Target, a type II toxin-antitoxin system PemK/MazF family toxin from Bacillota: MTGKAYVSTFQYYDIRSKKMSFKSRPVLVIGQADTSDYVVLPISRVTNKANLDNYYDVPIDPTDAPKMNLKQLSYVRTHKQTVVNAASLTKEIIDFRTEYEEIYLKILSKVEEFQSDLIKNAI

Starting design, a 67-residue minibinder: QNEEEIEILRQLSLEELLEMVDEHEESIGFYIDYYGGELDDPKVRRILEMMQESYRLVKLVYEEKKQ

In silico complex, binder last:
Amino acid sequence: MTGKAYVSTFQYYDIRSKKMSFKSRPVLVIGQADTSDYVVLPISRVTNKANLDNYYDVPIDPTDAPKMNLKQLSYVRTHKQTVVNAASLTKEIIDFRTEYEEIYLKILSKVEEFQSDLIKNAI
Amino acid sequence: QNEEEIEILRQLSLEELLEMVDEHEESIGFYIDYYGGELDDPKVRRILEMMQESYRLVKLVYEEKKQ
Repeated sequence: MTGKAYVSTFQYYDIRSKKMSFKSRPVLVIGQADTSDYVVLPISRVTNKANLDNYYDVPIDPTDAPKMNLKQLSYVRTHKQTVVNAASLTKEIIDFRTEYEEIYLKILSKVEEFQSDLIKNAI
Repeated sequence: QNEEEIEILRQLSLEELLEMVDEHEESIGFYIDYYGGELDDPKVRRILEMMQESYRLVKLVYEEKKQ
């Protein structure tokens, strides 16, 4: 799973509407946390630009990564690592590491920087 | 039931509602891209119905408040 982009479909409680719903979005798998759980980075268009991180949100133009089947400019949110269960990784989109190696390595570099800063500030 | 959810949504700002609308539209569109050919599966159909119902309520309140 590591290095692959997946469709992630999961049920969640929306605290804004106080109702259970489903969300589906692309994610990039960057590691495994344990036997059944994976570390992923969300991929999103980040419509509210006030939430955009100019350094850690790595842009993906649909024309630069056409096999991702993105409809518009999207971002890999390298500062938003999430642990998800394998059951929520419902369909493989592409082997992102193999197909888009240059972008993939840039993404990992940003993850490394974020984690280094996180640890430095936690000490 | 829906009335309680609508009242909760009415407490949100226009900016918060717009953000929710955009999030729902992105999520639903993405799900349809990958599962739209599998609507014969009742699990797939049920998930899409739940997404669409949540979206409908948020969109309704957003359009009300936008005016």

The site is mainly a surface of strands and loops. The binder's second helix crosses the target's Val7, Thr9, Ser24, Pro26 and Ile93, which are bordered by the positively charged Arg16, Arg45, Lys71 and Lys91. Its first helix meets target residues Ser17 to Lys19, and its third covers the target's Phe22. All structures and binding effects described here are computed predictions, with no experimental measurement behind them. Each mutant is made from the best design so far and compared with it, and every substitution is in the binder.

## Mutant 1: Tyr34His

Tyr34, in the second helix, packs against the target's Val7 and Ile93, and its backbone hydrogen bonds to the target's Lys91. Predicted affinity after Tyr34His stands about level with that of the starting design, which is retained. Histidine keeps the same contacts, suggesting that a smaller, more polar ring can cover this patch adequately.

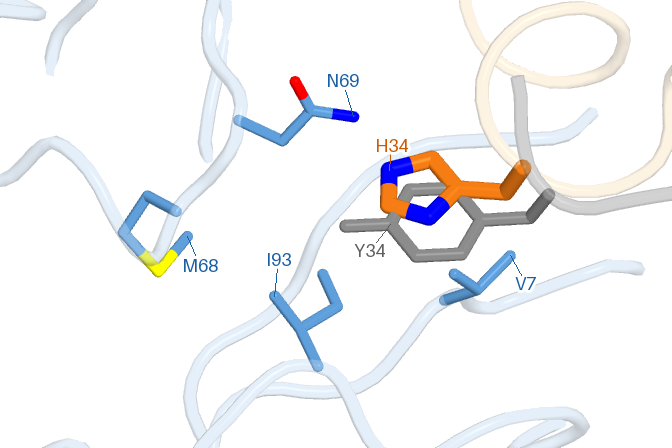
Tyr34His beside target Val7, Met68, Asn69 and Ile93, with the old side chain in gray, the new one in orange and target residues in blue. Here and below, any dashes link polar atoms that lie close in one sampled model; a bond that most other predictions lack is treated as absent in the text.

## Mutant 2: Leu9Thr and Tyr35Trp

Leu9, in the first helix, rests on the target's Ser17. Tyr35, in the second, hydrogen bonds to the target's Thr90 and packs against Lys91. In the prediction, the pair seems to hurt binding severely, and it is dropped. The mutant cannot be placed reliably on the target. Tryptophan may be too bulky, or threonine may destabilize the first helix, but their effects cannot be separated.

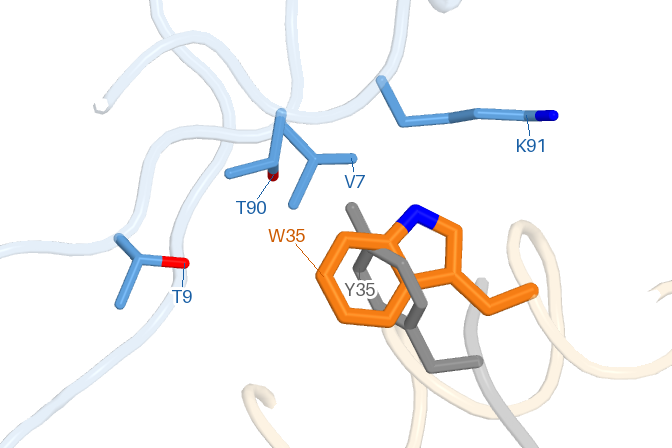
Tyr35Trp with target Val7, Thr9, Thr90 and Lys91.

## Mutant 3: Tyr31Gln

Tyr31, in the second helix, lies against the target's Thr9 and Ser24. Tyr31Gln is expected to weaken binding and is not kept. Glutamine still touches Ser24 and now hydrogen bonds to it, but loses Thr9, while several other contacts shift. A flexible amide probably covers these small strand residues less well than a flat ring does, and the new hydrogen bond does not appear to compensate.

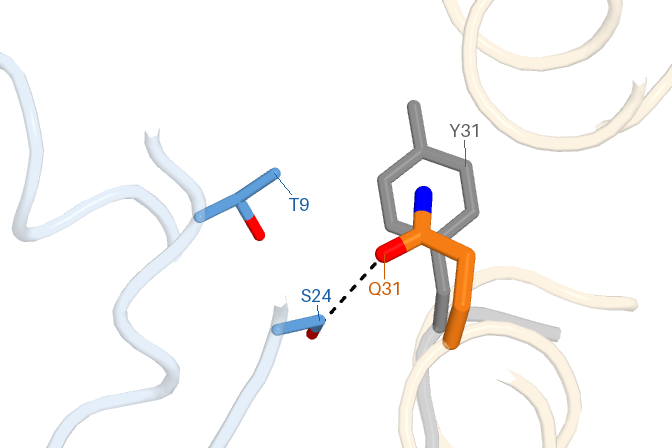
Tyr31Gln with target Thr9 and Ser24.

## Mutant 4: Ile8Ala and Ser27Arg

Ile8, in the first helix, packs on the target's Ser17 and Lys18, while Ser27, in the second, hydrogen bonds to the backbone of the target's Ser24. Against the starting design, this mutant ranks far lower for predicted binding and is discarded. No dependable model of the complex emerges. Alanine removes nonpolar surface, and arginine brings a long, positive side chain to an already positive site, so either could be responsible.

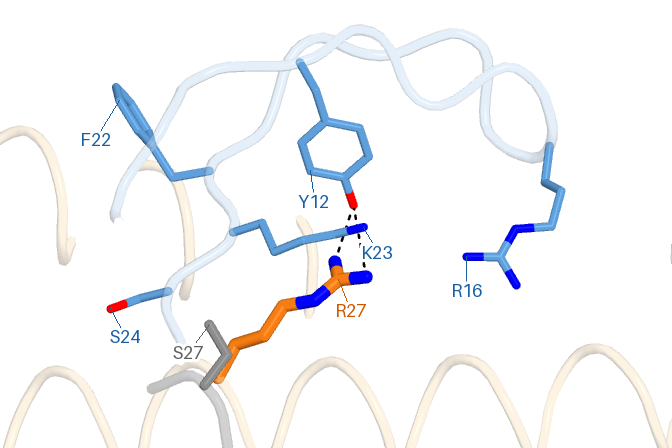
Ser27Arg among target Tyr12, Arg16, Phe22, Lys23 and Ser24.

## Mutant 5: Tyr35Ser and Ile47Asn

Tyr35 contacts the target's Thr90 and Lys91, and Ile47, in the third helix, packs on the target's Phe22. Predicted affinity after both substitutions falls below that of the starting design, so neither is kept. Ser35 makes no lasting contact, and the salt bridge from binder Glu38 to target Lys91 disappears. Asn47 still touches Phe22, but binder Met50 no longer does. Serine is probably too short and asparagine a poor partner for a phenyl ring, although neither is tested alone.

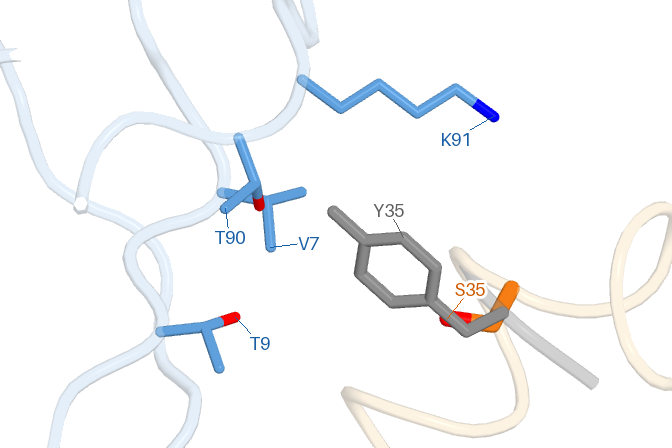
Tyr35Ser with target Val7, Thr9, Thr90 and Lys91.

## Mutant 6: Phe30Tyr and Glu38Arg

Phe30, in the second helix, packs on the target's Val7, Ser24, Arg25 and Pro26. Glu38, in the following loop, forms a salt bridge with the target's Lys91. The combination seems to hurt modelled binding and is set aside. Tyr30 retains only Pro26, Arg38 finds no stable partner, and binder Tyr34 and Tyr35 lose their contacts with Lys91. The added hydroxyl may displace the ring, the reversed charge may repel Lys91, or both may contribute.

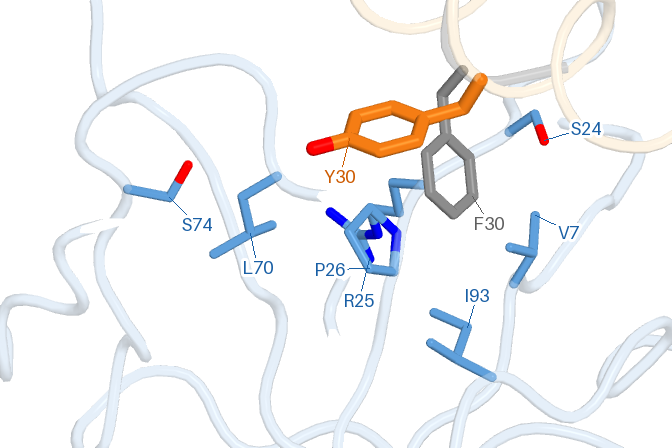
Phe30Tyr among target residues including Val7, Ser24, Arg25, Pro26 and Ile93.

## Mutant 7: Asp33Asn

Asp33, in the second helix, forms a salt bridge with the target's Lys71. Asp33Asn is expected to improve binding, and this mutant becomes the best design so far. Asparagine hydrogen bonds to the backbone of the target's Asn69 while packing against Lys71. Unlike a carboxylate, its amide can donate a hydrogen bond, which may be worth more here than a salt bridge to a flexible loop lysine.

The surrounding interface also adjusts. Binder Glu26 gains a hydrogen bond to target Ser44 and binder Tyr35 reaches target Val7, while Phe30 leaves Val7 and binder Glu19 and Asp22 lose contacts with the target's Arg45 to Asn48 loop.

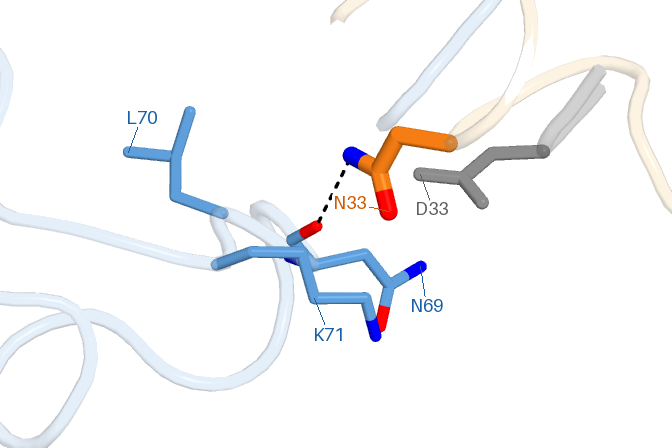
Asp33Asn beside target Asn69, Leu70 and Lys71.

## Mutant 8: Tyr34Val

Tyr34 now packs on the target's Val7, Pro26 and Ile93, with hydrogen bonds to the backbone of Met68 and, through its own backbone, to Lys91. Compared with the best design so far, Tyr34Val ranks far lower for predicted binding and is not kept. Valine reaches only Val7. Since histidine is tolerated in the starting design, the position probably needs the reach and flat face of a ring more than hydrophobicity alone. Valine's branched side chain also suits a helix less well.

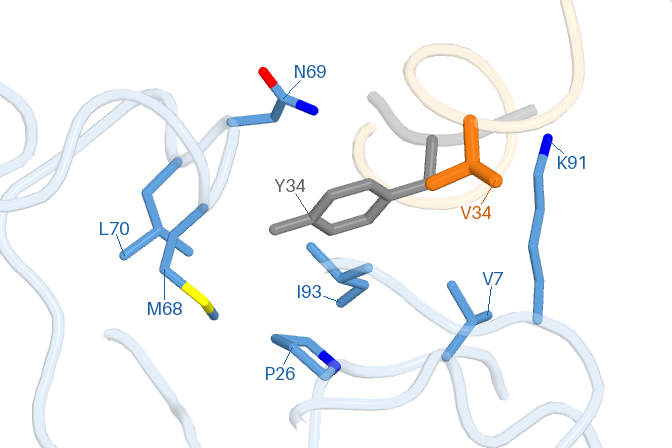
Tyr34Val among target residues including Val7, Pro26, Met68, Lys91 and Ile93.

## Mutant 9: Leu9Ile and Ser54Asp

Leu9 packs on the target's Ser17, and Ser54, in the third helix, at this stage only grazes the target's Lys19, Met20 and Ser21. Predicted affinity after the two substitutions stands above that of the best design so far, and both are carried forward alongside Asn33. Asp54 forms a salt bridge with Lys19 and a hydrogen bond with Ser21, whereas Ile9 only brushes Ser17. Binder Tyr35 also gains a hydrogen bond to the backbone of target Thr90. A carboxylate serving both a lysine and a hydroxyl is an attractive explanation, but Ile9 may share in the gain.

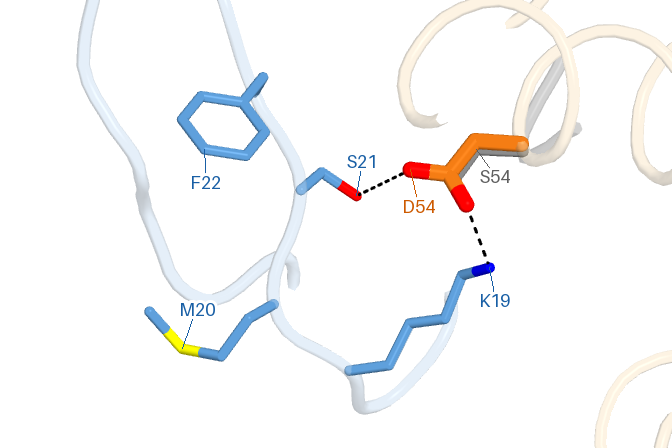
Ser54Asp beside target Lys19, Met20, Ser21 and Phe22.

## Mutant 10: Glu26Ser and Ser27Gln

Glu26, in the second helix, lies against the target's Ser44 and Arg45, hydrogen bonding to Ser44 and the Arg45 backbone and forming a salt bridge with the arginine side chain. Ser27 bonds to the backbone of target Ser24. Changing both seems to hurt predicted binding greatly, and the mutant is dropped. Ser26 manages only a hydrogen bond to Arg45. Gln27 keeps its backbone partner and touches target Lys23, but binder Tyr31 loses target Thr9 and Ser24. Loss of the glutamate network and crowding by glutamine are both plausible causes.

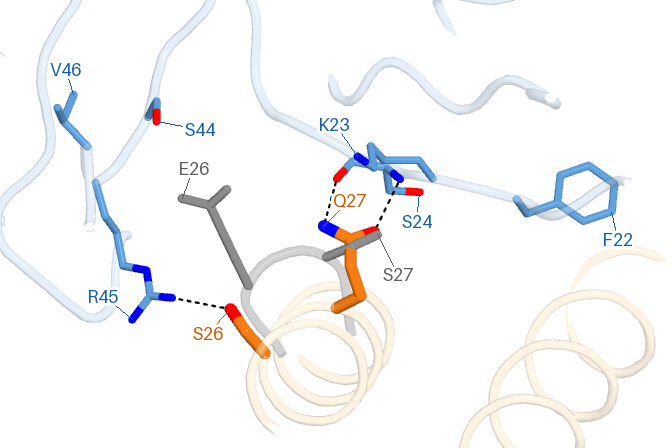
Glu26Ser and Ser27Gln with target residues including Lys23, Ser24, Ser44 and Arg45.

## Mutant 11: Gln1Asn

Gln1, at the binder's amino terminus, has no persistent contact with the target. Gln1Asn is expected to leave binding essentially as it is and is not adopted. Asparagine also stays clear of the target, so shortening this amide probably matters little, despite minor contact shifts elsewhere.

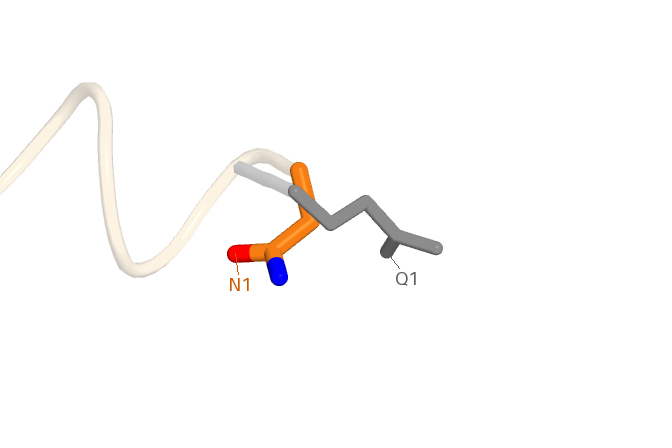
Gln1Asn, with no target residue near enough to be shown.

## Mutant 12: Tyr55Lys

Tyr55, in the third helix, makes no stable contact with the target. Against the best design so far, Tyr55Lys ranks far lower for predicted binding and is discarded. Lysine makes no stable contact either. Elsewhere, some contacts form, while binder Asn33 leaves target Lys71 and binder Tyr35 leaves target Val7. These shifts do not readily explain so large an effect. Tyrosine may support the binder's fold, or the added positive charge may be unfavorable.

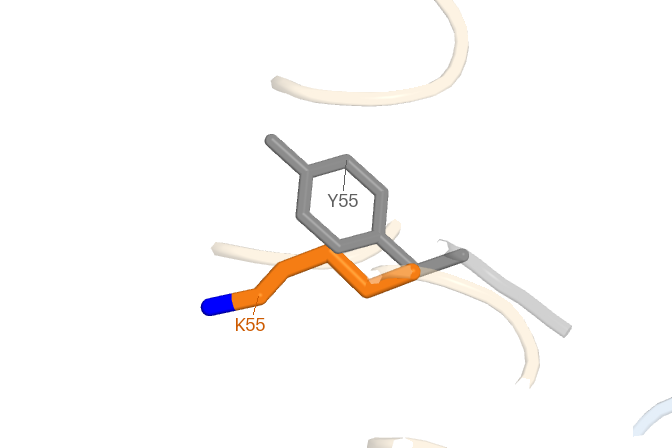
Tyr55Lys, with no target residue near enough to be shown.

## Mutant 13: Glu25Phe

Glu25, in the second helix, makes only glancing contact with the target's Arg45. Predicted affinity after Glu25Phe stands far below that of the best design so far, which is retained. Phenylalanine touches Arg45 just as lightly, so the contacts leave the result unexplained. Possibly the glutamate's charge helps attract this positive surface even without a salt bridge.

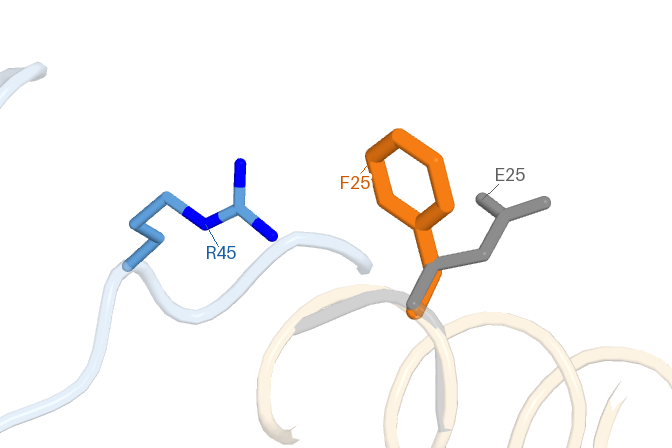
Glu25Phe near target Arg45.

## Mutant 14: Tyr31Phe

Tyr31 covers the target's Thr9 and Ser24. Tyr31Phe seems roughly neutral for modelled binding, so tyrosine stays. Phenylalanine preserves both contacts, although binder Tyr35 loses its bond to the backbone of target Thr90. Taken with the glutamine mutant, this suggests that position 31 depends on its ring and can do without the hydroxyl.

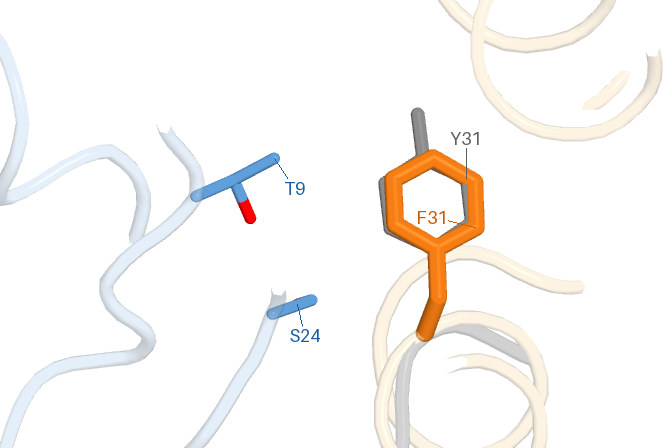
Tyr31Phe with target Thr9 and Ser24.

## Mutant 15: Glu5Thr and Tyr35Phe

Glu5, in the first helix, packs against the target's Lys19 and forms a salt bridge with it. Tyr35 packs on the target's Val7 and Lys91 and hydrogen bonds to Thr90. The pair is expected to leave binding about the same and is not adopted. Thr5 still touches Lys19, and Phe35 packs on Val7, Thr90 and Lys91. Unless opposing effects cancel, the lost polar bonds appear dispensable while the packing remains, perhaps in part because binder Asp54 also supplies a charge near Lys19.

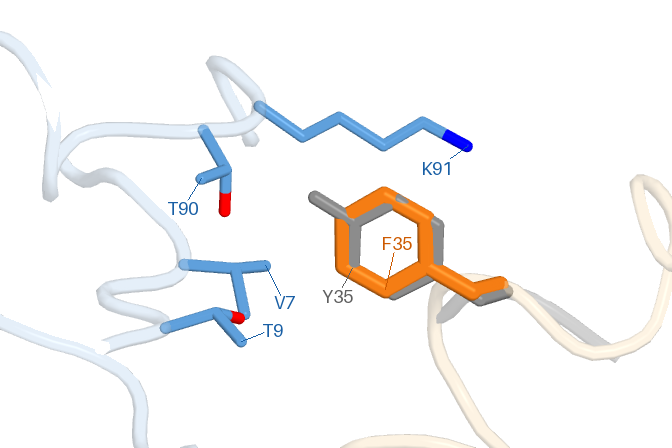
Tyr35Phe with target Val7, Thr9, Thr90 and Lys91.

## Mutant 16: Asn2Asp and Lys66Ala

Asn2 and Lys66 lie near opposite ends of the binder chain, and neither holds a contact with the target. This mutant ranks about equally with the best design so far for predicted binding and is not carried forward. Neither new residue engages the target. The binder becomes more negative with no apparent benefit, which suggests that the placement of charge matters more than its total.

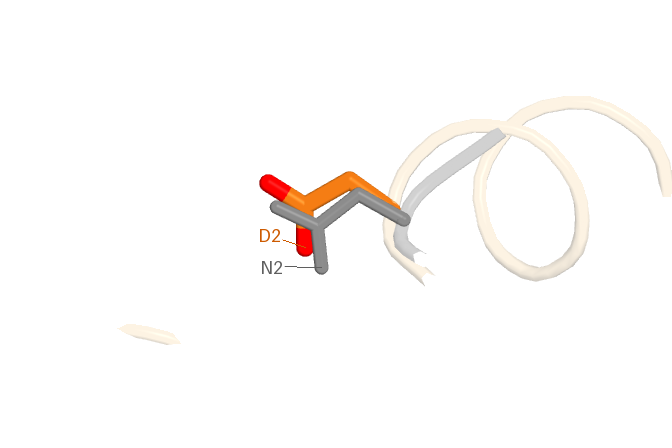
Asn2Asp, with no target residue near enough to be shown.

## Mutant 17: Glu23Arg and Glu38Lys

Glu23, in the second helix, forms a salt bridge with the target's Arg16, as Glu38 does with the target's Lys91. Predicted affinity after the two charge reversals falls far below that of the best design so far, and both are dropped. The position of the binder on the target becomes too uncertain to assign contacts. Repulsion is a likely cause, since each substitution sets a positive charge opposite another, but their individual shares are unknown.

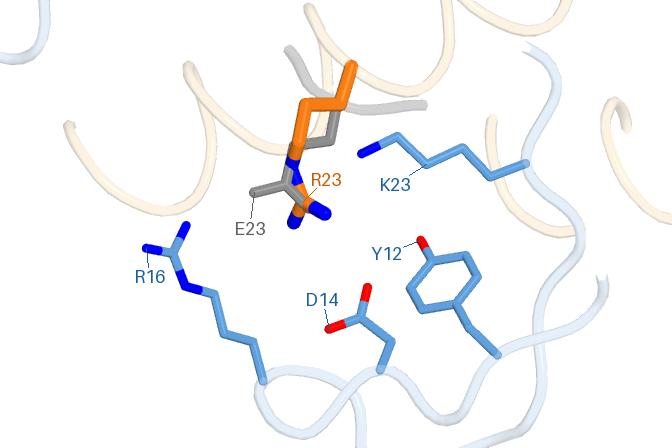
Glu23Arg among target Tyr12, Asp14, Arg16 and Lys23.

## Mutant 18: Asn33Asp and Met50Glu

Asn33 hydrogen bonds to the backbone of the target's Asn69 and packs on Lys71, while Met50, in the third helix, rests on the target's Phe22. The pair seems to hurt predicted binding and is not kept. Asp33 regains the Lys71 salt bridge but gives up the backbone bond, and Glu50 remains against Phe22. The result agrees with the earlier preference for asparagine at position 33, though a carboxylate beside a nonpolar ring may add its own penalty.

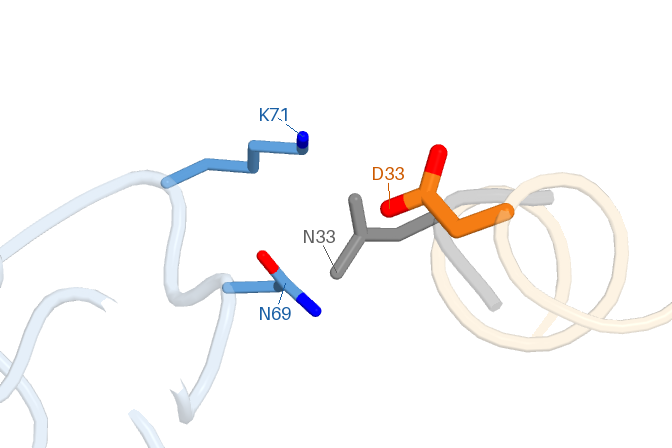
Asn33Asp beside target Asn69 and Lys71.

## The final design

The best design overall is mutant 9, carrying Leu9Ile, Asp33Asn and Ser54Asp. Its interface is modelled with confidence, and it ranks far above the starting design for predicted binding.

Final sequence: QNEEEIEIIRQLSLEELLEMVDEHEESIGFYINYYGGELDDPKVRRILEMMQEDYRLVKLVYEEKKQ

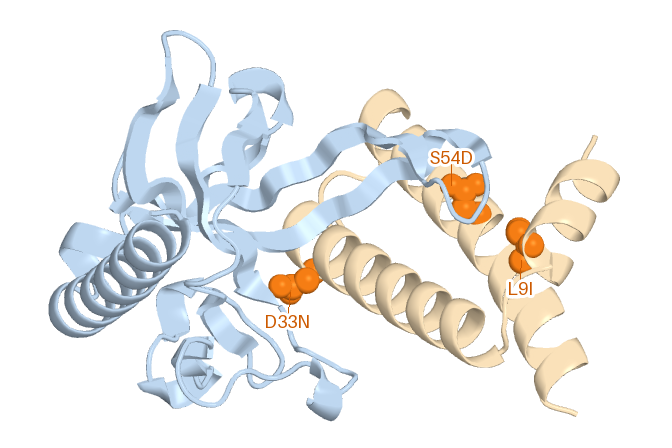
The final complex, with the target in pale blue, the binder in pale orange and the side chains that differ from the start as orange spheres.

## What this target asks of a binder

The predictions favor a row of aromatic side chains along the binder's second helix. Phe30 lies on target Arg25 and Pro26, Tyr31 on Thr9 and Ser24, Tyr34 on Val7 and Ile93, and Tyr35 on Val7, Thr90 and Lys91. Rings appear more important than hydroxyls: phenylalanine is tolerated at 31 and 35, and histidine at 34 in the starting design. Glutamine at 31 and valine at 34 are disfavored, as are the double mutants containing Tyr30, Ser35 or Trp35.

Around these rings, the predictions favor binder carboxylates facing the target's positive residues: Glu23 at Arg16, Glu26 at Arg45, Glu38 at Lys91 and Asp54 at Lys19. Position 33 is the exception, preferring a neutral amide that bonds to the backbone of target Asn69. A small serine at 27 and nonpolar Ile47, Met50 and Met51 over target Phe22 complete the favored arrangement. Apart from Asn33, the evidence for these comes from paired substitutions or modelled contacts.

Finally, the predictions argue against adding positive charge along the interface and against assuming that a residue with little target contact is free to change. The tested substitutions at the chain ends are neutral, but Glu25Phe and Tyr55Lys each bring a large predicted loss of binding.